Editing a nanobody against the tautomerase PptA

An aspartate on a helix of the target, phenylpyruvate tautomerase PptA from Pseudomonadota, meets the starting nanobody in three ways: through a salt bridge, a hydrogen bond and contact with an aromatic ring.

Target sequence: MPLVRIAIPTGKDSAFAQMLSDAIQDAMIATIDVPPDDVFQVLTEHQAHMLRIDPGYLGVSRSSEAIIVEILMRSGRTDTQKRTLYRTIVANLEQRGGIRPQDVMIAIRENERIDWSFGEGEAQIAPK

Starting nanobody: QVQLVESGGGLVQPGGSLRLSCVASGFIPNVFITNWFRQAPGKEREFVAGVNYTINFTYYADSVKGRFTVSRDDAKNTVYLQMNSLKPEDTGVYYCKRHLPGGRSGLWGQGTQVTVSS

Folding the sequences together gives this model.
Amino acid sequence: MPLVRIAIPTGKDSAFAQMLSDAIQDAMIATIDVPPDDVFQVLTEHQAHMLRIDPGYLGVSRSSEAIIVEILMRSGRTDTQKRTLYRTIVANLEQRGGIRPQDVMIAIRENERIDWSFGEGEAQIAPK
Amino acid sequence: QVQLVESGGGLVQPGGSLRLSCVASGFIPNVFITNWFRQAPGKEREFVAGVNYTINFTYYADSVKGRFTVSRDDAKNTVYLQMNSLKPEDTGVYYCKRHLPGGRSGLWGQGTQVTVSS
Repeated sequence: MPLVRIAIPTGKDSAFAQMLSDAIQDAMIATIDVPPDDVFQVLTEHQAHMLRIDPGYLGVSRSSEAIIVEILMRSGRTDTQKRTLYRTIVANLEQRGGIRPQDVMIAIRENERIDWSFGEGEAQIAPK
Repeated sequence: QVQLVESGGGLVQPGGSLRLSCVASGFIPNVFITNWFRQAPGKEREFVAGVNYTINFTYYADSVKGRFTVSRDDAKNTVYLQMNSLKPEDTGVYYCKRHLPGGRSGLWGQGTQVTVSS
């Protein structure tokens, strides 16, 4: 059920978008036990003045091709799972799409089962 | 087609060691990740340890760090789990699971029983 938002620069084709989506999804399934059918992703393209990522924050040198990956998921994954997830996303994107590791920023937000409504105004995964 | 077979389980006293093997019966190109899981009776399956082929990196659940080691022999299509300083809490059926890129379901083995008791 994780909701993934991926902010990328303009000028990418559908093959790039597919690769990006699959690389991130494969990583989540393998490292944080996401069920294989749980795909919820929003990709958005941005002109340069609308996607601003500090080019040197914490000593990481970023190019104009840098992207942001946000993952909203239920709490409960360990530090080890999260660290492995970050490394796996970055490795997949480099291997499959030539994306520099330095150009991938990842942020996780955690919430609880009650914080999800999958339609009809219901909280389908909350305890009854 | 391709099958994963775990072996090397058994009965061992606390403090003992076992080495589990996960062997693929056929060639698996582009292996992405192999993970070890375990399941005790009446409990949910839990992650134990794994290897990521893409970044050449091994990783472990906190409960097994320092005691368990993952290694691999690519020529034999085999991944090993070396389990040292075994505790009764390590008792369960141990499964290996392999992921291929785009392979959503992954490949599971049948499991091998590990029992740690005095």

That aspartate is Asp26, and its binder partners are Arg104, Gly102 and Phe32, respectively. The binder's CDR3 loop lies along the target helix carrying Asp22, Asp26 and Ala30, CDR2 covers a helical stretch from Thr84 to Gln95, and CDR1 spans the two. All structures and binding effects here are computed rather than measured, and may be mistaken. Each variant edits the template, meaning the best binder so far.

1. Q: What happens with tyrosine in place of Phe32, glutamine in place of Phe57 and leucine in place of Arg104? A: The variant scores below the template, which stays. In the template, Phe32 touches target Asp26, Thr88 and Asn92, Phe57 rests on target Arg87, and Arg104 pairs with target Asp22 and Asp26. Leucine cannot form those salt bridges, but with three edits and no reliable model of the complex, the cause is uncertain.

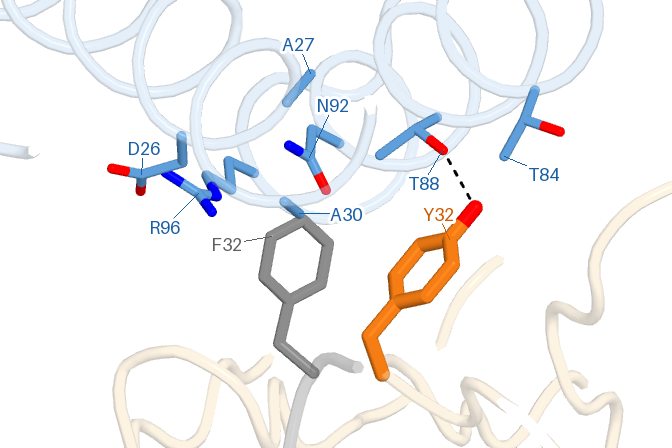
Tyrosine (orange) in place of binder Phe32 (gray), with target residues including Asp26, Thr88 and Asn92 in blue. In every panel, a dashed line is a polar contact in that particular model; some don't hold up in repeat predictions, and the text doesn't count them.

2. Q: What about tryptophan in place of Phe57, arginine in place of Gly103 and proline in place of Ser105? A: This variant far outperforms the template in silico and replaces it. Where glycine had no lasting contact, Arg103 forms a salt bridge with target Asp22, lies against Gln25 and Ile29, and hydrogen-bonds through its backbone to Asp26. Its neighbour Arg104 gives up target Asp22 and Gln25. Trp57 keeps target Arg87 and adds Thr84, Pro105 settles against target Pro36, which serine only grazed, and binder Ile33 gains target Thr88. A broader ring, a well-placed charge and a stiffer loop could all help, though their shares cannot be separated.

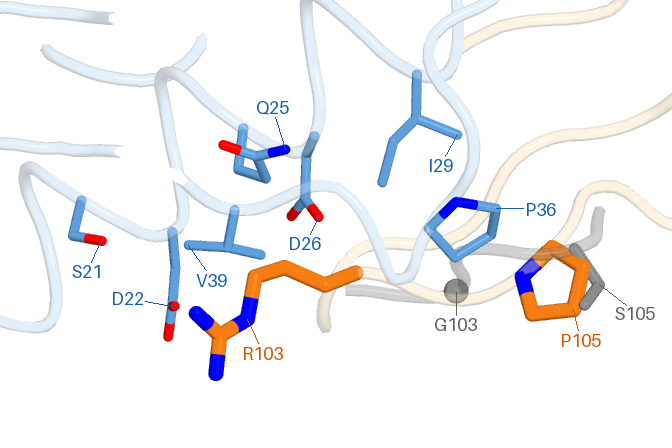
Arginine in place of Gly103 and proline in place of Ser105 near target Asp22, Asp26 and Pro36, with the old binder laid onto the new pose.

3. Q: How does the binder fare with leucine in place of Tyr59, phenylalanine in place of His99 and histidine in place of Arg103? A: It scores far below the template and is dropped. Tyr59 had rested on target Thr84, and His99 on target Ile29 and Ala30. The new contacts are uncertain, but histidine, short and mostly neutral, would probably be a poor substitute for arginine opposite target Asp22.

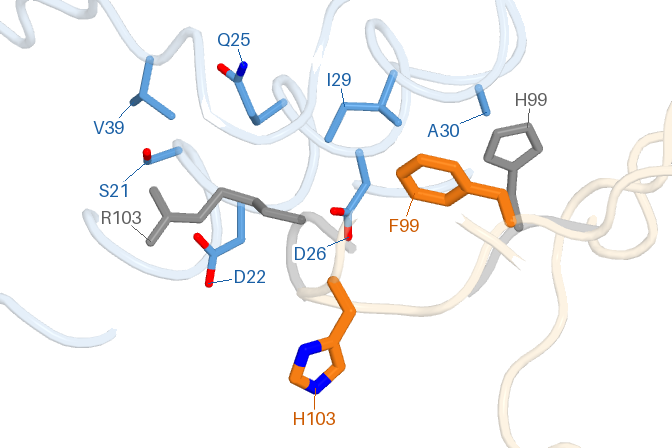
Histidine in place of Arg103 and phenylalanine in place of His99, overlaid on the earlier pose near target Asp22, Ile29 and Ala30.

4. Q: What follows from aspartate in place of Asn35, proline in place of Thr54 and glutamate in place of Leu100? A: The predicted effect is strongly negative, so the template stands. There, Asn35 hydrogen-bonds to the backbone of target Ala30, Thr54 touches target Ala91 and Gln95, and Leu100 has no regular partner. The variant cannot be placed reliably. Two added negative charges may suit this acidic site poorly, and proline could distort CDR2.

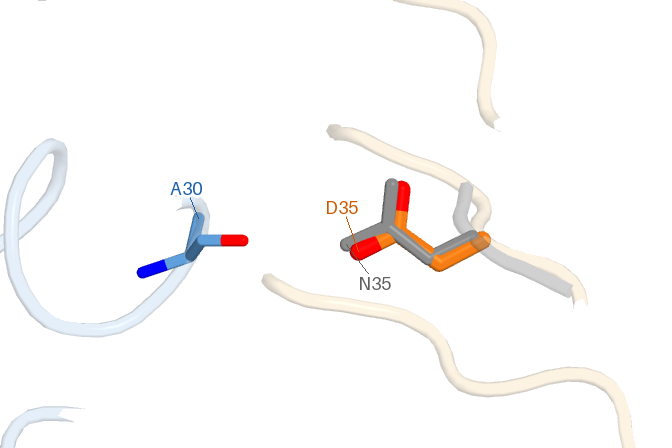
Aspartate in place of Asn35, overlaid on the earlier pose beside target Ala30.

5. Q: What does isoleucine in place of Phe32 do in CDR1? A: It is predicted to diminish binding sharply and is not kept. Phe32 reaches across both helices, touching target Asp26, Ala30 and Thr88. No dependable arrangement emerges with isoleucine, suggesting that a smaller, branched side chain cannot fill the space of the flat ring, even though both are hydrophobic.

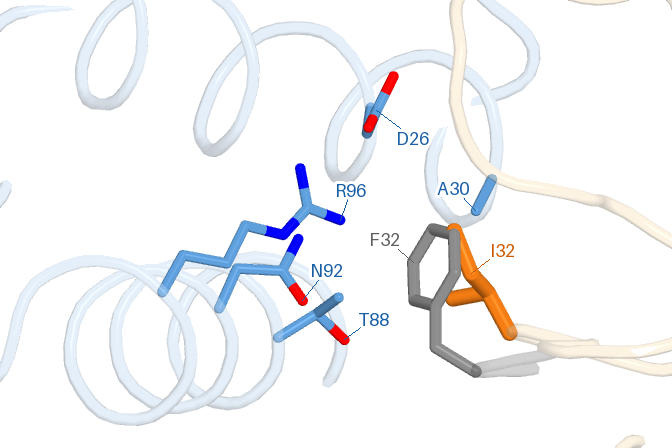
Isoleucine in place of Phe32 near target Asp26, Ala30 and Thr88.

6. Q: And aspartate in place of Pro101, in CDR3? A: The variant underperforms badly in silico and is set aside. Pro101 only brushes target Asp26 and Arg96, and the variant's placement is unclear, so contacts explain little. Proline may hold the loop in shape, or the new carboxylate may repel target Asp26.

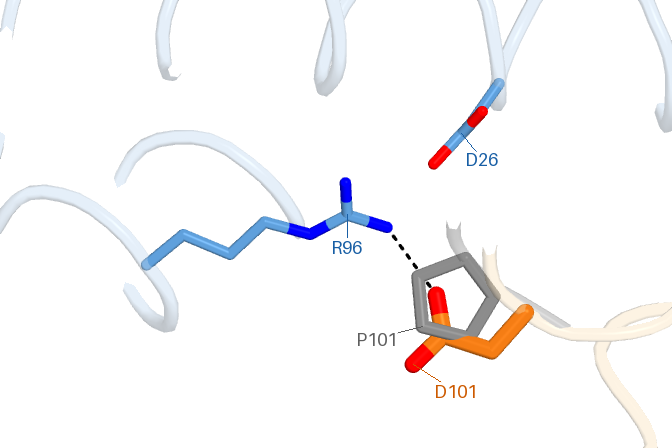
Aspartate in place of Pro101 near target Asp26 and Arg96.

7. Q: What comes of phenylalanine in place of Gly102? A: It scores far below the template, and glycine stays. The backbone of Gly102 hydrogen-bonds to target Asp26. With no trustworthy model of the variant, one can only infer that a bulky ring crowds this close approach or disfavors a bend that glycine allows.

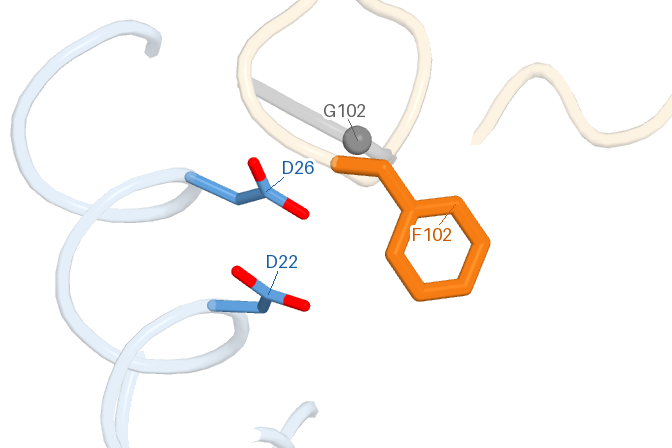
Phenylalanine in place of Gly102 near target Asp22 and Asp26.

8. Q: How do serine in place of Asn52, isoleucine in place of Thr54 and alanine in place of Pro101 perform together? A: Their predicted effect is strongly negative, and none is retained. Asn52 had hydrogen-bonded to target Thr88, while Thr54 lay against target Ala91 and Gln95. Serine may fall short of that bond and alanine may loosen CDR3, but the modelled complex is too uncertain to tell.

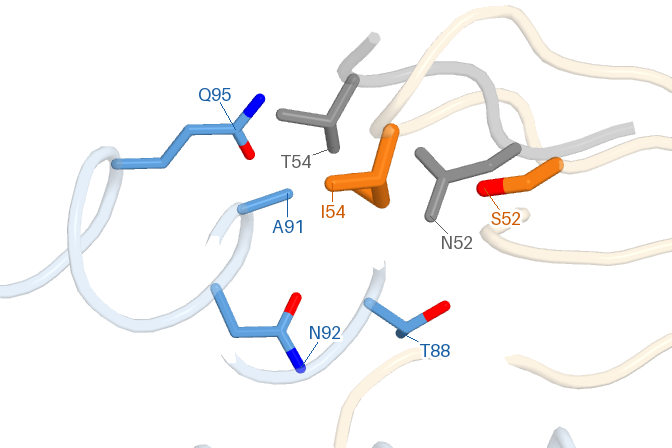
Isoleucine in place of Thr54 and serine in place of Asn52 near target Thr88, Ala91 and Gln95.

9. Q: What is the effect of methionine in place of Asn35? A: Predicted binding is greatly diminished, leaving the template unchanged. Methionine is longer than asparagine and lacks the amide that bonds to the backbone of target Ala30. Neither it nor the aspartate of variant 4 gives a credible complex, which fits a need for a hydrogen-bond donor here.

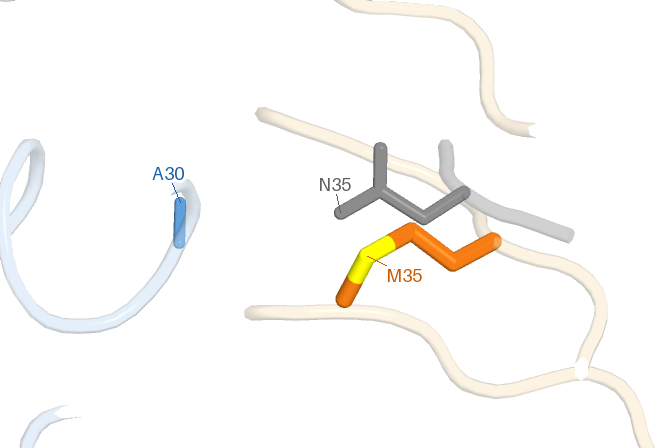
Methionine in place of Asn35 beside target Ala30.

10. Q: What if CDR3 takes threonine in place of His99, threonine in place of Pro101 and tyrosine in place of Arg103? A: The variant scores far below the template and is discarded. The edits shrink the side chain facing target Ile29 and Ala30, remove proline's constraint and take away the charge paired with target Asp22. Any of these could matter, and the new contacts are unresolved.

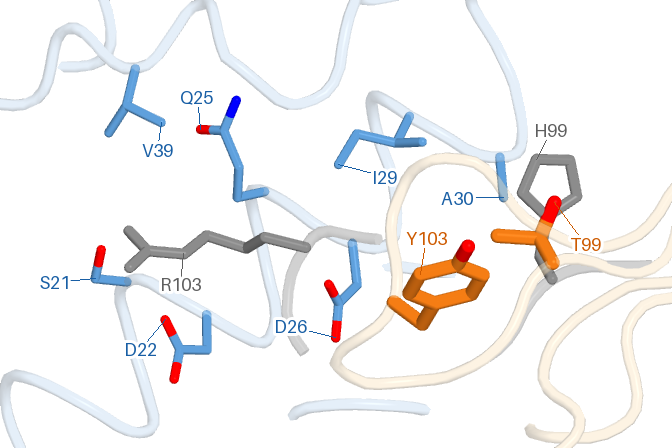
Tyrosine in place of Arg103 and threonine in place of His99, overlaid on the earlier pose near target Asp22, Ile29 and Ala30.

11. Q: What results from aspartate in place of Ile55, asparagine in place of Pro101 and glutamate in place of Arg103? A: The set underperforms by a wide margin in silico and goes no further. Ile55 had leaned on target Arg87. Aspartate might in principle pair with that arginine, but no convincing complex appears. Glutamate at 103 would face target Asp22 and Asp26 with a like charge, making repulsion one plausible cause.

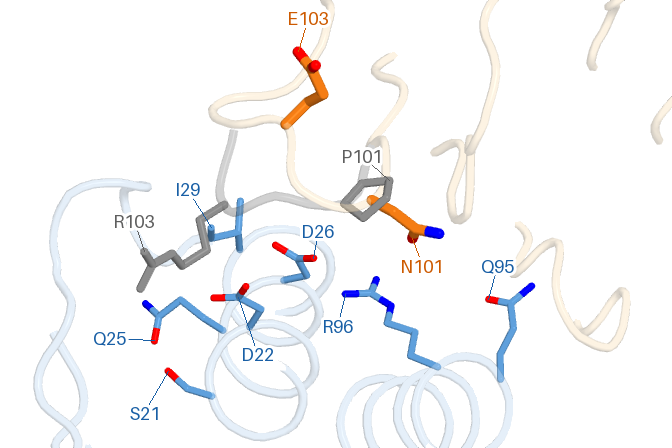
Glutamate in place of Arg103 and asparagine in place of Pro101, overlaid on the earlier pose near target Asp22, Asp26 and Arg96.

12. Q: How about valine in place of Ile55, glycine in place of Arg103 and serine in place of Pro105? A: The predicted effect is large and negative, and the template holds. This undoes the CDR3 edits that engaged target Asp22 and Pro36, and trims the side chain on target Arg87. Trp57 remains, yet is apparently not enough to give this binder a well-defined position.

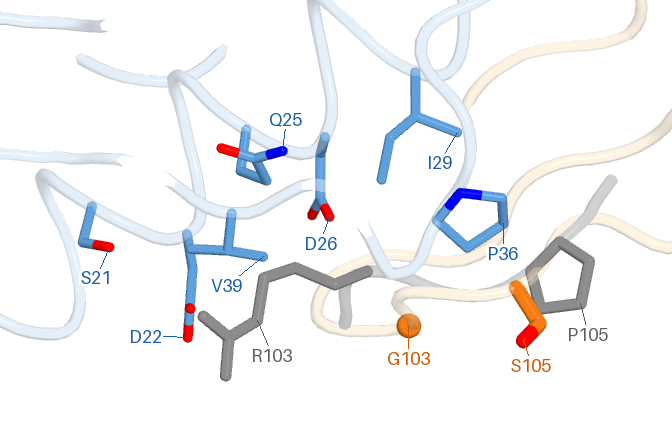
Glycine in place of Arg103 and serine in place of Pro105 near target Asp22, Asp26 and Pro36.

13. Q: What happens with valine in place of Ile33, glycine in place of Thr54 and arginine in place of Tyr59? A: The variant scores far below the template and is not adopted. Ile33 had touched target Ala30 and Thr88, Thr54 target Ala91 and Gln95, and Tyr59 target Thr84. Smaller residues could leave gaps, and arginine swaps a ring for a flexible charge, but no reliable structure distinguishes these explanations.

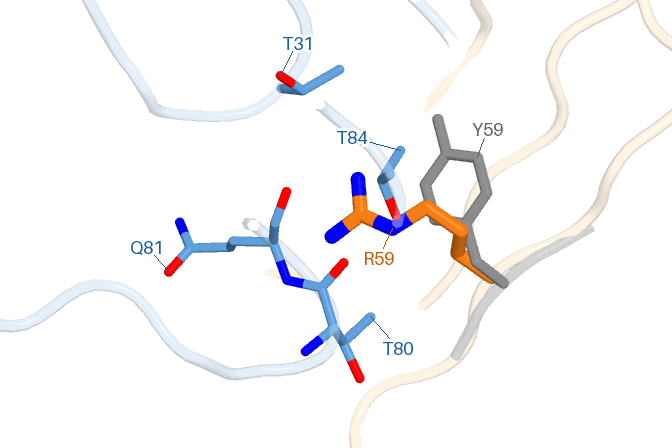
Arginine in place of Tyr59, overlaid on the earlier pose near target Thr80 and Thr84.

14. Q: What does leucine in place of Thr54 do in CDR2? A: It is predicted to boost binding, and this variant becomes the template. Leucine keeps the contacts with target Ala91 and Gln95 and adds Asn92. Across the interface, binder Arg103 gains a hydrogen bond to target Ser21 and contact with Val39. A longer nonpolar side chain probably covers this helix surface more fully. Proline, isoleucine and glycine were tried here only alongside other edits, so their own effects are unknown.

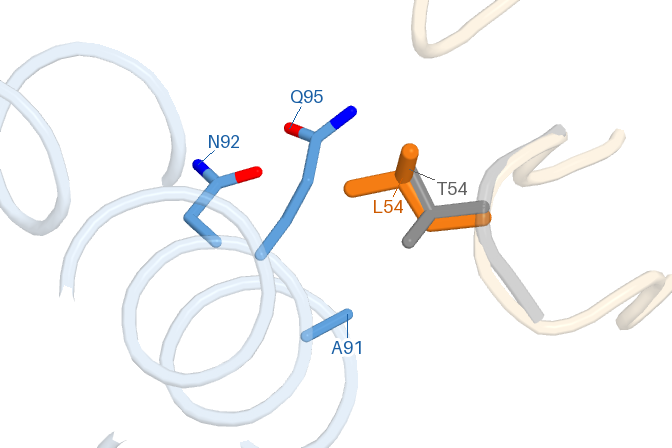
Leucine in place of Thr54 near target Ala91, Asn92 and Gln95.

15. Q: How does isoleucine in place of Phe32 fare on this template? A: It again underperforms heavily in silico, so phenylalanine stays. Isoleucine keeps target Asp26 but loses Ala30 and Thr88. Binder Ile33 also loses target Thr88, Asn35 its bond to target Ala30, and Arg103 its contact with target Val39. Binder Phe47 and Tyr59 now touch target Thr80, suggesting that the nanobody shifts without the ring to seat it.

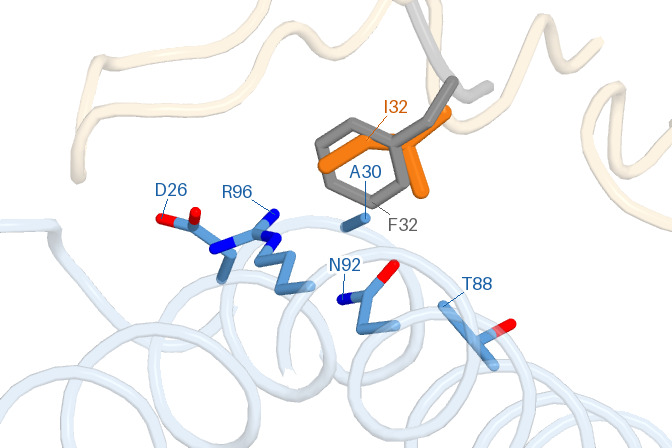
Isoleucine in place of Phe32, with target Asp26, Ala30 and Thr88 nearby.

16. Q: What about aspartate in place of Pro105? A: It scores far below the template and is left behind. Aspartate only grazes target Pro36, Gly102 loses its bond to target Asp26, Arg103 its bond to target Ser21, and Ile33 its contact with target Thr88. Arg104 regains target Asp22 and Gln25, and binder Phe37 meets target Asp33, but these gains evidently do not compensate. Proline probably both supplies a nonpolar surface and organizes CDR3.

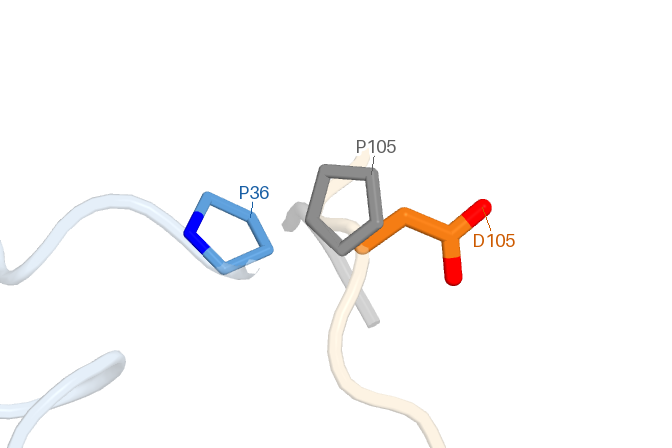
Aspartate in place of Pro105 beside target Pro36.

17. Q: What does serine in place of Asn52 do on its own? A: Its predicted effect is strongly negative, and asparagine is kept. The hydrogen bond to target Thr88 disappears, serine finds no lasting partner, and binder Ile33 also loses that threonine. Serine is polar but seemingly too short, and this edit may have contributed to the result of variant 8.

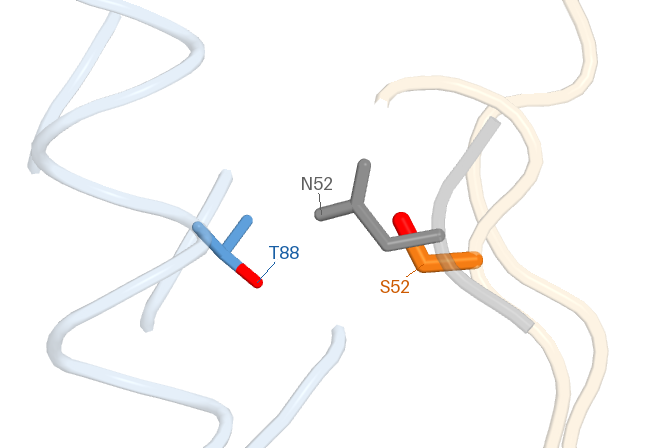
Serine in place of Asn52 beside target Thr88.

18. Q: What follows from glutamine in place of Phe32, tyrosine in place of Gly102 and tyrosine in place of Arg104? A: Together they are predicted to diminish binding greatly, and the template stays. Arg104 only skims target Ile29 and Pro36, whereas Phe32 and Gly102 both engage target Asp26. The variant's position is uncertain, though earlier single edits make the changes at 32 and 102 reasonable suspects.

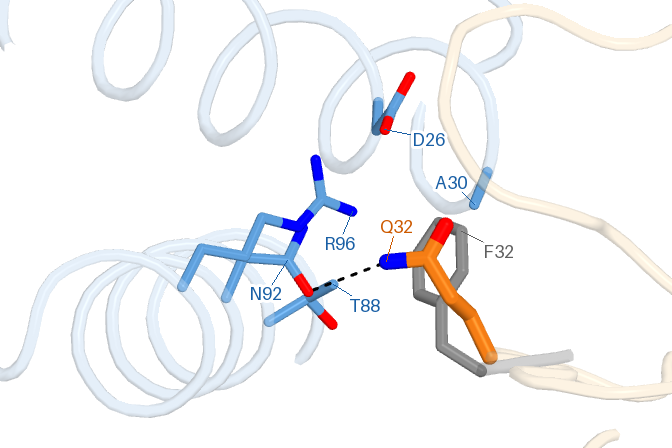
Glutamine in place of Phe32 near target Asp26, Ala30 and Thr88.

The best design overall is variant 14, which carries Leu54, Trp57, Arg103 and Pro105. It scores far above the starting nanobody, and its interface is predicted with moderate confidence.

Final nanobody: QVQLVESGGGLVQPGGSLRLSCVASGFIPNVFITNWFRQAPGKEREFVAGVNYLINWTYYADSVKGRFTVSRDDAKNTVYLQMNSLKPEDTGVYYCKRHLPGRRPGLWGQGTQVTVSS

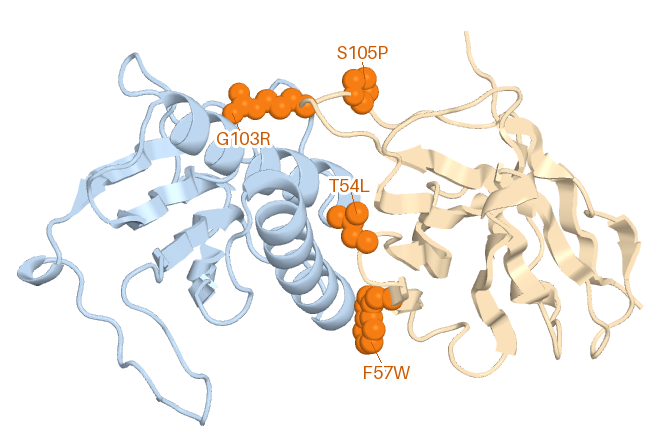
The final complex, with the target pale blue, the binder pale orange and side chains that differ from the start as orange spheres.

Along the target's acidic helix, the predictions favor a positively charged CDR3 with a well-defined shape. Binder Arg103 reaches target Asp22 and Ser21, while the backbones of Gly102 and Arg103 bond to target Asp26. His99 covers target Ile29 and Ala30, Pro105 meets target Pro36, and Pro101 may support the loop.

Between the helices, they favor an aromatic ring at binder position 32, with nonpolar Ile33 beside it. Two binder amides supply hydrogen bonds, Asn35 to the backbone of target Ala30 and Asn52 to target Thr88. On the other helix, they favor sizeable nonpolar or aromatic side chains: Leu54 against target Ala91, Asn92 and Gln95, Ile55 and Trp57 against target Arg87, and Tyr59 against target Thr84.

Single edits give the clearest predictions of what to avoid in the binder: losing the ring at 32 or the amide at 35 or 52, adding bulk at 102, and exchanging proline for aspartate at 101 or 105. Removing Arg103 also looks unfavorable, although that evidence comes only from combined edits.